# An antibody Fv against a GIY-YIG nuclease family protein

The target was a GIY-YIG nuclease family protein from Nevskiaceae, possibly a single domain of it. The site was a largely helical patch rich in arginine and lysine, together with a neighbouring strand.

Target sequence: MPDSPAPAPWYVYMLECTGDLLYTGVTPDVAQRFEKHRSGRGAAFTRINPPLRVLAALACENRSAALKAEAALKKRRRPAKLAWVRENPWPT

Starting Fv: VH: EVKLVESGGGLVKPGGSLKLSCAASGFNFSEYALSWVRQTPEKRLEWVATIIDPYNYTYSLDSVKGRFTFFRDNARNTLYLQMSSLRSEDTAMYFCSRYDDITDKSYWGQGTLVTVSS VL: DVLMTQTPLSLPVGLGDQASISCRSSQSLLDDDGDNQLEWYLQKPGQSPKLLIYKNSNRASGVPDRFSGSGSGTDFTLKISRVEAEDLGVYYCFQDVRTRSTFGGGTKLEIK

Computed backbone of the complex, before any changes:
Amino acid sequence: MPDSPAPAPWYVYMLECTGDLLYTGVTPDVAQRFEKHRSGRGAAFTRINPPLRVLAALACENRSAALKAEAALKKRRRPAKLAWVRENPWPT
Amino acid sequence: EVKLVESGGGLVKPGGSLKLSCAASGFNFSEYALSWVRQTPEKRLEWVATIIDPYNYTYSLDSVKGRFTFFRDNARNTLYLQMSSLRSEDTAMYFCSRYDDITDKSYWGQGTLVTVSS
Amino acid sequence: DVLMTQTPLSLPVGLGDQASISCRSSQSLLDDDGDNQLEWYLQKPGQSPKLLIYKNSNRASGVPDRFSGSGSGTDFTLKISRVEAEDLGVYYCFQDVRTRSTFGGGTKLEIK
Repeated sequence: MPDSPAPAPWYVYMLECTGDLLYTGVTPDVAQRFEKHRSGRGAAFTRINPPLRVLAALACENRSAALKAEAALKKRRRPAKLAWVRENPWPT
Repeated sequence: EVKLVESGGGLVKPGGSLKLSCAASGFNFSEYALSWVRQTPEKRLEWVATIIDPYNYTYSLDSVKGRFTFFRDNARNTLYLQMSSLRSEDTAMYFCSRYDDITDKSYWGQGTLVTVSS
Repeated sequence: DVLMTQTPLSLPVGLGDQASISCRSSQSLLDDDGDNQLEWYLQKPGQSPKLLIYKNSNRASGVPDRFSGSGSGTDFTLKISRVEAEDLGVYYCFQDVRTRSTFGGGTKLEIK
């Protein structure tokens, strides 16, 4: 009897962008998503403010959990975002 | 009720030292970033530093780096600012503030006055 | 650092008049969610600053609806539709979307 396959993880992640700006997003593949941002095909924000590096990522059980984590993180002020970055380094 | 109370201000000569305290109550102190903001005699507001728990990680003005040391004492629910090599331009009312609330609320103490004068 | 320039520096008004205060930032205050992370504070005489407006257009709890914020990117306005005596004091704009939170220079609202 095969076990149920584990659901593919989703990540909430944070980028450092030019101008000392932070960008928060969700993805099933952090490295792939970062490269999409670098190529200018990730988001309007990261096209205007090019990404410099991935600061942090946290694995979530599924996309819904990652979207909830993203929403909560986007509401925080910058010091709390940077505390989250320190707690969730990527790659680990 | 969230409450922040600053103390330790006073008159000091240039080059002197002073230690400020911010006593906090009404919230889980260790969960929040805290800031020092100062107001000059000309009523300009300047952010001085933000201190992030649990690592006591600090962002601060370049002009105070090397002169001001910041730390948190979670056992006493108190944020400290140790000032040294004080200059006349450091004269200000120093406020403690908590400002990383999800509800976009802002909490400030009453301030403590630091005067640097010959 | 993001420079925050307020005009006017002093604004004398009559009670019941409309007041308008400008804040211009040297860099865009749009965050990655498309919100303008611009705040307005009021400091009444003898008090600490109190939050009035967050994310440019949202009133903080307990703030009367005669206060409104508008603008986008680098150009922002606080309006008071009918000035009351309790509105007197110094108004500051503020940002912390970028490193080093910065305040505007202040606008003193005072009675003619």

All structures and effects described here came from a prediction model, not from measurement, and real binding may differ. Each round tested one mutation on the running best. Binder residues are marked VH or VL, and unmarked residues belong to the target. Numbering is sequential along each chain and follows no antibody scheme.

## CDR-L1 and CDR-H3

Round 1 changed VL Asp32 to His. The aspartate, in CDR-L1, lay against Tyr23 and Phe45 and hydrogen-bonded to the Thr24 backbone. Checked in silico, the mutation looked like a binder downgrade. The model could no longer place the Fv with confidence, perhaps because a ring was too bulky for this spot.

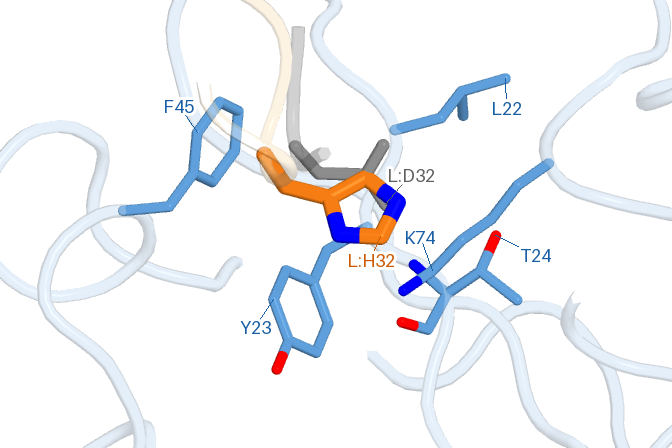
VL Asp32 to His near Tyr23, Thr24 and Phe45, with the old side chain gray, the new one orange and target residues blue. Here and below, any dashes link polar atoms that lie close in one sampled model; the text follows the consensus of the predictions, so the two can differ.

Round 2 changed VH Ser106 to Ala, at a CDR-H3 position with no consistent target contact. This was expected to strengthen the complex, and the variant became the running best. The alanine made no steady contact either, but other residues shifted. VH Asp101 and VL Lys55 gained hydrogen bonds to the backbones of Arg77 and Lys75 respectively, and VL Asp32 formed a salt bridge with Lys81. VH Ile52 lost its contact with Pro79, as did VH Tyr55 with Glu87. The benefit was presumably indirect, through the shape of the loop.

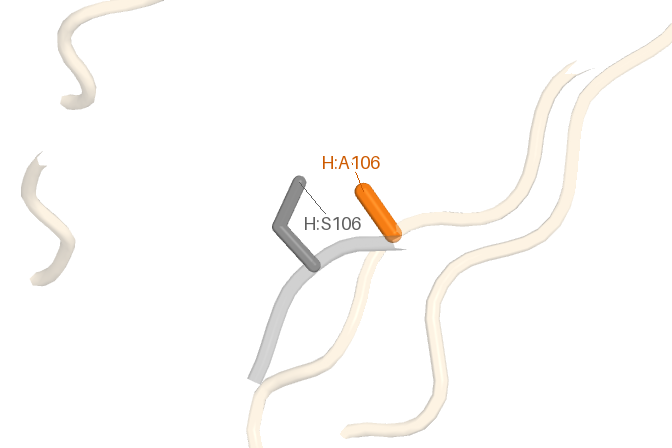
VH Ser106 to Ala, with no target residue close enough to draw.

Round 3 changed VH Asp101 to Gln. This CDR-H3 aspartate rested against Arg76 and Arg77, forming a salt bridge with the former and a hydrogen bond to the backbone of the latter. Per the model, the mutation probably lowered affinity sharply. No reliable docking remained. Glutamine is longer and neutral, so it likely reproduced neither the fit nor the attraction to the arginines.

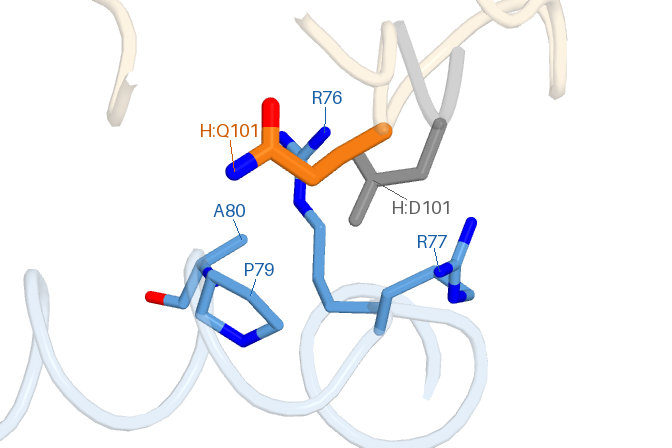
VH Asp101 to Gln, laid onto the earlier pose beside Arg76 and Arg77.

## CDR-L3 and CDR-H2

Round 4 changed VL Arg98 to Leu in CDR-L3, where the arginine hydrogen-bonded to the Gly19 backbone and lay along Leu21. In silico, this looked like a major downgrade. The binding mode became uncertain. Leucine might suit a neighbour like Leu21, but its side chain cannot donate a hydrogen bond, which probably mattered more.

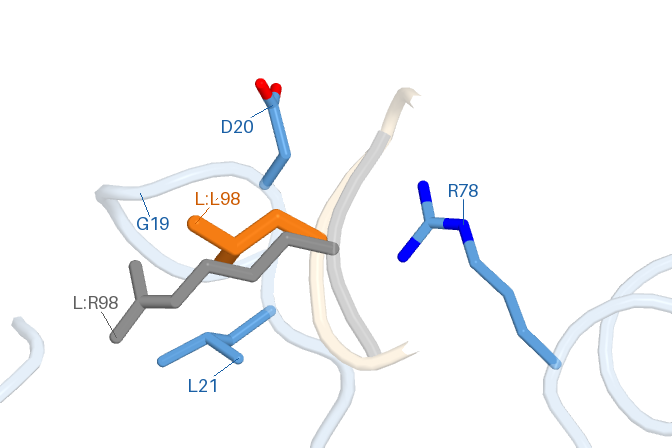
VL Arg98 to Leu, laid onto the earlier pose near Gly19, Asp20 and Leu21.

Round 5 changed VH Ile52 to Asn. The isoleucine, in CDR-H2, sat against Leu82 and Ala83 on a target helix. The mutation was expected to weaken the complex greatly. The model settled on no trustworthy pose, plausibly because an amide pressed against these nonpolar side chains would give up water without finding a polar partner.

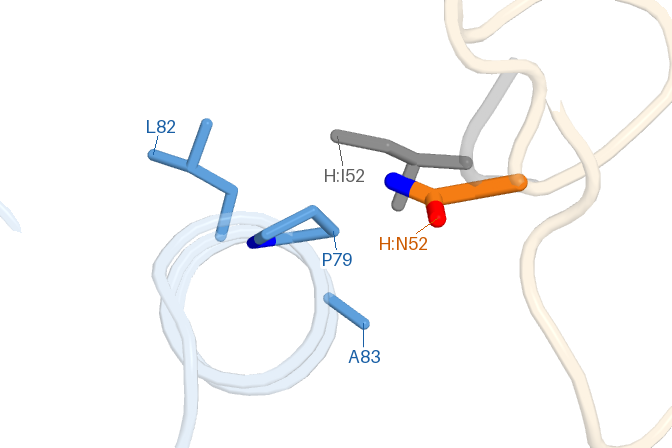
VH Ile52 to Asn, laid onto the earlier pose near Pro79, Leu82 and Ala83.

Round 6 changed VL Phe94 to Ile, at a CDR-L3 position that only grazed Arg77. Per the model, affinity probably fell steeply. The Fv had no dependable placement, and so slight a contact did not explain that. The ring may have supported the surrounding loops or the pairing of VH with VL.

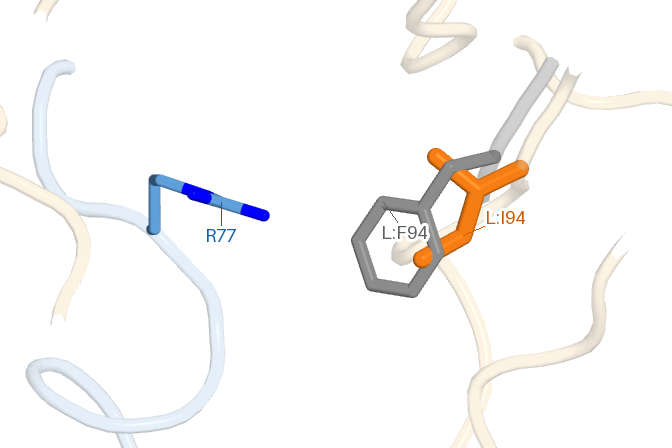
VL Phe94 to Ile near Arg77.

## The loops facing Arg77 and Leu21

Round 7 changed VH Tyr99 to Lys in CDR-H3, where the tyrosine leaned on Arg77. Checked in silico, it looked like a wash, and the tyrosine stayed. The lysine also touched Arg77, though it brought a like charge close. The backbones of VH Asp100 and VH Asp101 gained hydrogen bonds to Arg77, and VL Arg98 picked up a contact with Asp20 as VL Thr99 lost one. The bond from VL Lys55 to Lys75 also disappeared. Gains and losses may simply have cancelled.

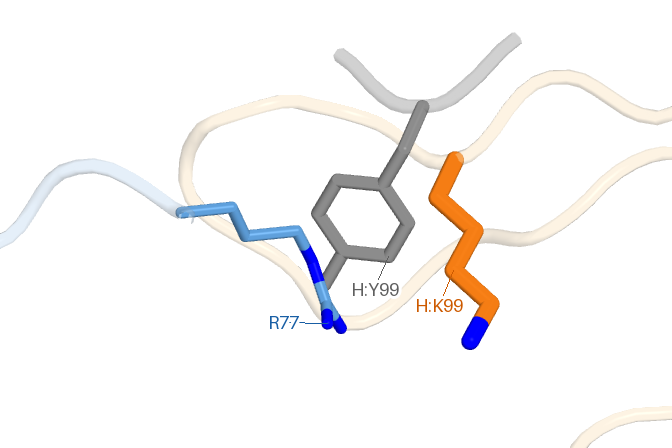
VH Tyr99 to Lys beside Arg77.

Round 8 changed VH Asp101 to His, replacing the residue that paired with Arg76 and bonded to the Arg77 backbone. The complex was expected to be much weaker. As with glutamine, no convincing pose emerged. Histidine can form hydrogen bonds, but a larger, mostly neutral ring was likely a poor substitute for a compact carboxylate.

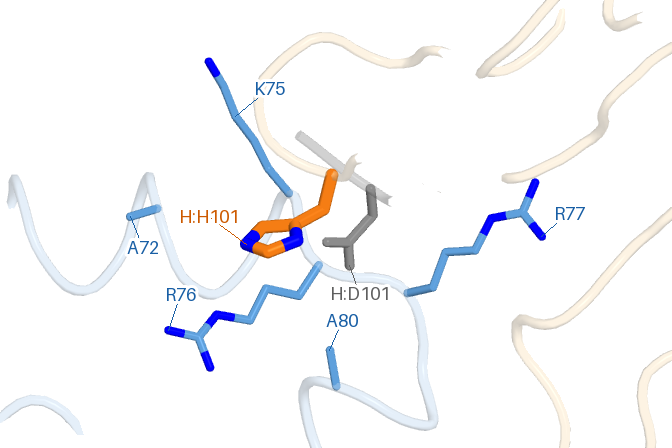
VH Asp101 to His near Lys75, Arg76 and Arg77.

Round 9 changed VL Val97 to Glu. This CDR-L3 valine brushed Asp20, Leu21 and Arg78. Per the model, the mutation probably cut affinity severely. The docking became unreliable. Although the site was basic overall, the new acid would have lain near acidic Asp20 and nonpolar Leu21, and it may also have disturbed the loop.

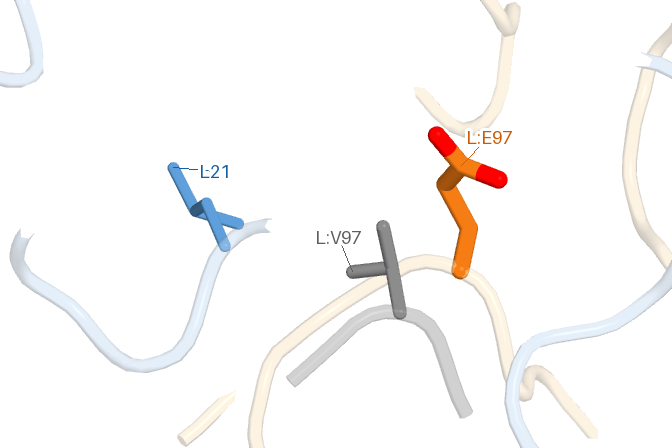
VL Val97 to Glu beside Leu21.

Round 10 changed VL Arg98 to Asn, at the position that touched Leu21 and bonded to the Gly19 backbone. The in silico check suggested a large downgrade. Again the model could not dock the Fv confidently. Asparagine can donate hydrogen bonds but is short and uncharged, so polarity apparently needed arginine's reach or charge to be useful here.

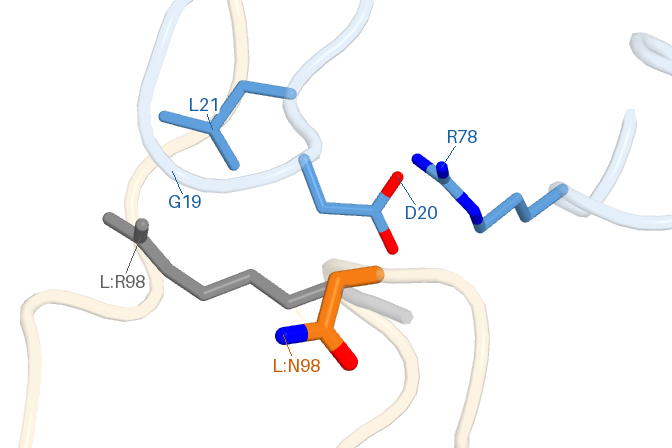
VL Arg98 to Asn near Gly19, Asp20 and Leu21.

## The helix face and the Tyr23 patch

Round 11 changed VH Ala33 to Pro in CDR-H1. In the running best, the alanine made only glancing contact with Pro79. The mutation was expected to strengthen the complex and was carried forward. The new proline nestled against Pro79, and VL Asp96 also came into contact with that residue. VH Asp101 lost its salt bridge to Arg76 and its packing on Arg77, but kept the backbone bond. The compact nonpolar ring probably filled the space better and may have stiffened the loop.

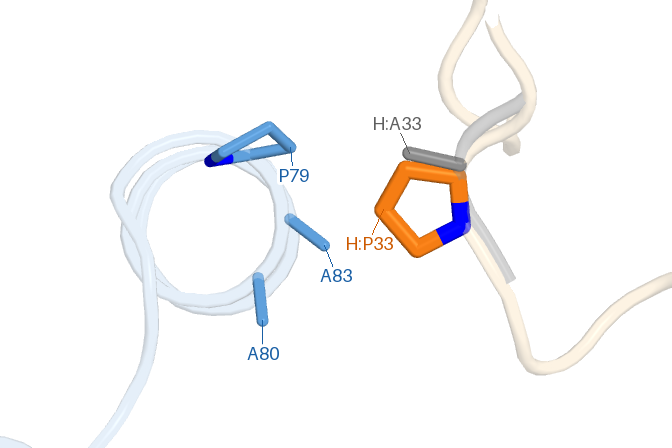
VH Ala33 to Pro near Pro79, Ala80 and Ala83.

Round 12 changed VL Asp32 to Ser. By then the aspartate touched Tyr23 and Phe45, bonded to the Thr24 backbone, formed salt bridges with Lys74 and Lys81, and bonded to Lys74 through its own backbone. Per the model, affinity probably changed little, and the running best stood. Serine kept both aromatic contacts and bonded to the Leu22 backbone instead. The salt bridges thus seemed dispensable if a small polar side chain could still reach the strand.

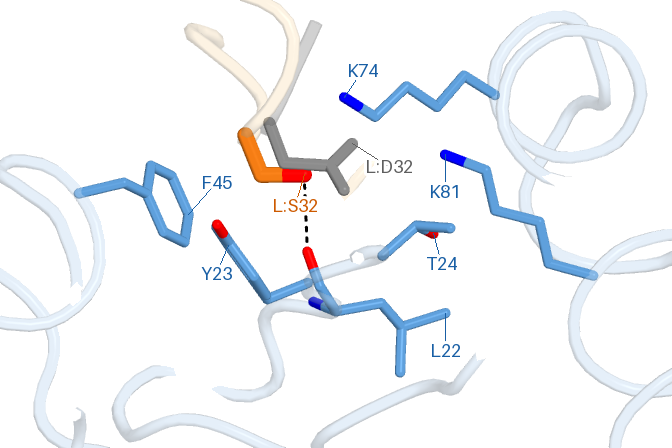
VL Asp32 to Ser near Leu22, Tyr23, Phe45 and Lys74.

Round 13 changed VH Tyr57 to Phe in CDR-H2, where the ring lay against Arg86. In silico, the two versions looked about even, so tyrosine was retained. Phenylalanine made the same contact, while elsewhere VL Thr99 lost a hydrogen bond to Arg78. The aromatic face likely did the work, with little help from the hydroxyl.

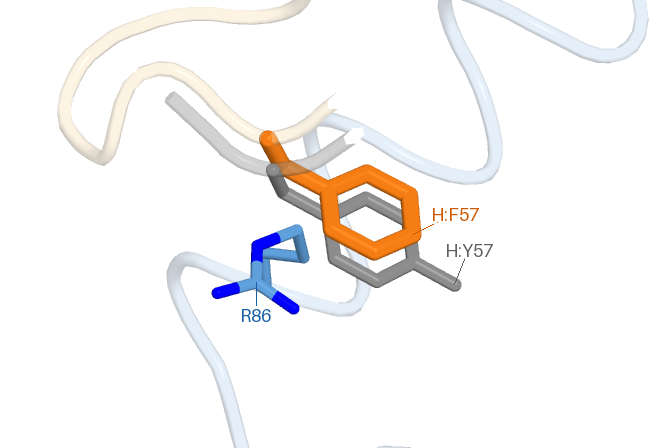
VH Tyr57 to Phe beside Arg86.

Round 14 changed VL Asp32 to Phe, replacing the aspartate that touched Tyr23 and Phe45 and bonded to Thr24, Lys74 and Lys81. This was expected to weaken the complex considerably. The ring met Leu22, Tyr23 and Phe45 but made no polar bonds. VL Asp33 gained a salt bridge with Lys74, and VL Lys55 lost its bond to Lys75. Alongside histidine and serine, the result suggested that this position needed a small hydrogen-bonding side chain despite its aromatic neighbours.

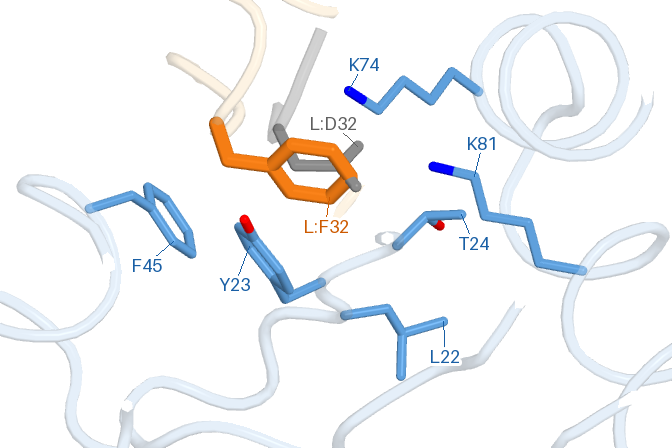
VL Asp32 to Phe near Leu22, Tyr23 and Phe45.

## Arg76 to Pro79 and the Gly19 loop

Round 15 changed VH Pro33 to Thr, at the contact with Pro79. Per the model, this probably reduced affinity drastically. No pose could be trusted. Threonine is branched and polar, and it may have fitted this nonpolar spot less well than either proline or alanine.

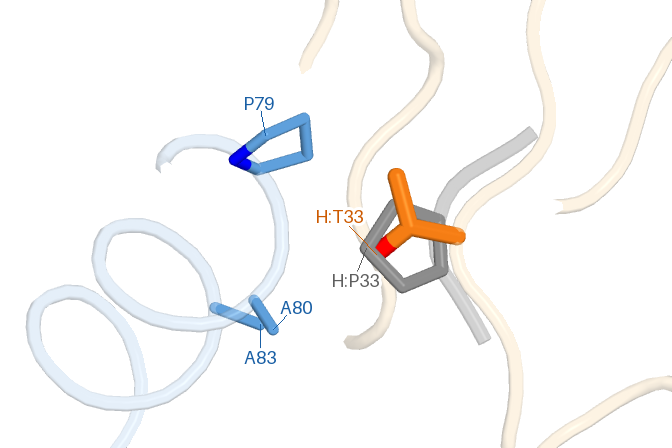
VH Pro33 to Thr, laid onto the earlier pose near Pro79, Ala80 and Ala83.

Round 16 changed VH Asp101 to Gly. The aspartate still touched Arg76 and bonded to the Arg77 backbone. Checked in silico, the mutation looked like a steep downgrade. Glycine only skimmed Lys75, Arg76 and Ala80. VL Asp32 lost its backbone bond to Lys74 and its salt bridge with Lys81, and VL Lys55 let go of Lys75, although VL Asp33 paired with Lys74. With larger and smaller replacements both faring badly, the short carboxylate itself seemed important, even without its Arg76 salt bridge.

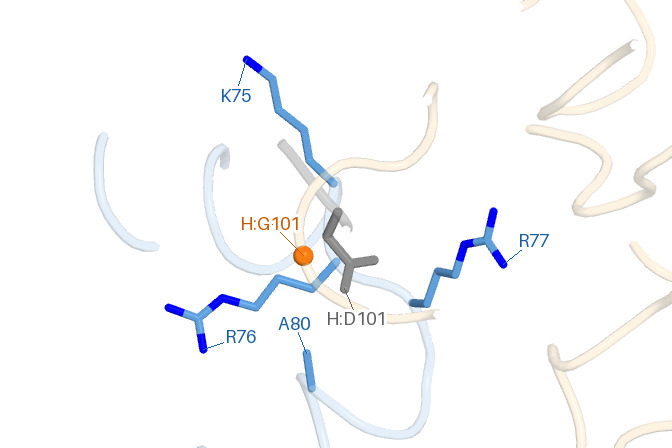
VH Asp101 to Gly near Lys75, Arg76, Arg77 and Ala80.

Round 17 changed VL Arg98 to Met, again at the contact with Gly19 and Leu21. A far weaker complex was expected. The model found no credible docking. Methionine offered a long, flexible chain but no charge or side-chain donor. Together with leucine and asparagine, this pointed to a need for arginine's combination of length and a charged, hydrogen-bonding tip.

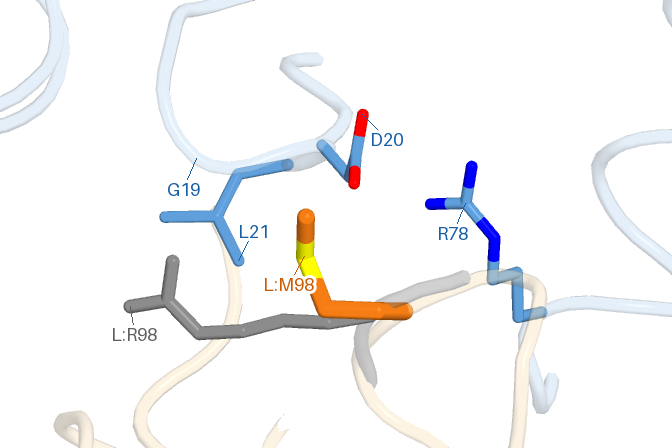
VL Arg98 to Met, laid onto the earlier pose near Gly19, Asp20 and Leu21.

Round 18 changed VL Asp96 to Val. This CDR-L3 aspartate touched Arg77 and Pro79 and formed a salt bridge with Arg77. Per the model, the mutation probably boosted affinity, and it was kept. Valine held both contacts without the salt bridge. VL Arg98 came to rest on Asp20, VL Thr99 traded packing on Asp20 for a bond from its own backbone, and VL Asp32 lost its backbone bond to Lys74. A nonpolar side chain likely suited Pro79 better, while VL Glu39 still balanced the charge of Arg77.

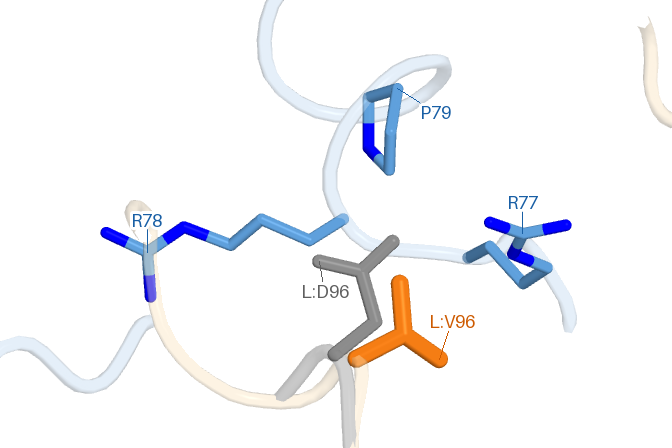
VL Asp96 to Val near Arg77, Arg78 and Pro79.

## What the target wanted

The overall best design combined VH Ser106 to Ala, VH Ala33 to Pro and VL Asp96 to Val. It was predicted to bind far better than the start, with a confidently modelled interface.

Final Fv: VH: EVKLVESGGGLVKPGGSLKLSCAASGFNFSEYPLSWVRQTPEKRLEWVATIIDPYNYTYSLDSVKGRFTFFRDNARNTLYLQMSSLRSEDTAMYFCSRYDDITDKAYWGQGTLVTVSS VL: DVLMTQTPLSLPVGLGDQASISCRSSQSLLDDDGDNQLEWYLQKPGQSPKLLIYKNSNRASGVPDRFSGSGSGTDFTLKISRVEAEDLGVYYCFQVVRTRSTFGGGTKLEIK

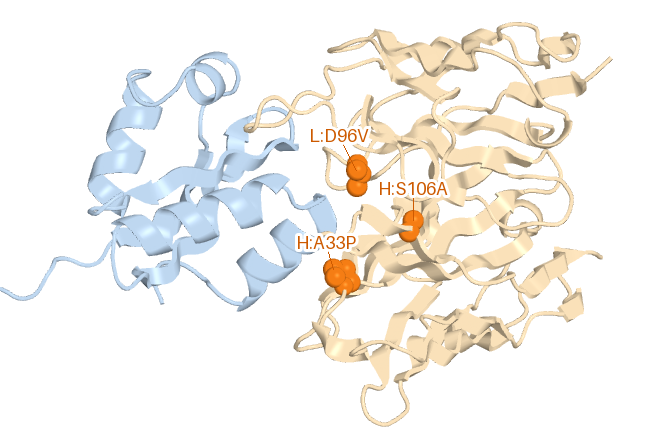
The final complex, with the target pale blue, the binder pale orange and side chains that differ from the start as orange spheres.

The predictions favored compact nonpolar side chains around Pro79, Leu82 and Ala83, supplied by VH Pro33, VL Val96 and VH Ile52. VH Thr50 and VH Tyr59 completed that surface, and either aromatic tried at VH 57 served against Arg86. Behind the contacts, the model preferred alanine at VH 106 and phenylalanine at VL 94.

Polar anchors appeared more exacting. The model favored aspartate at VH 101 for the Arg77 backbone, arginine at VL 98 for the Gly19 backbone, and a small polar residue at VL 32 for the strand around Tyr23. VL Glu39 paired with Arg77, though it was never varied.

The predictions argued against rings at VL 32, polar replacements at VH 33 and VH 52, and loss of either VH Asp101 or VL Arg98. They also discouraged adding acid merely because the site was basic: at VL 96 and VL 97, valine was favored over a carboxylate.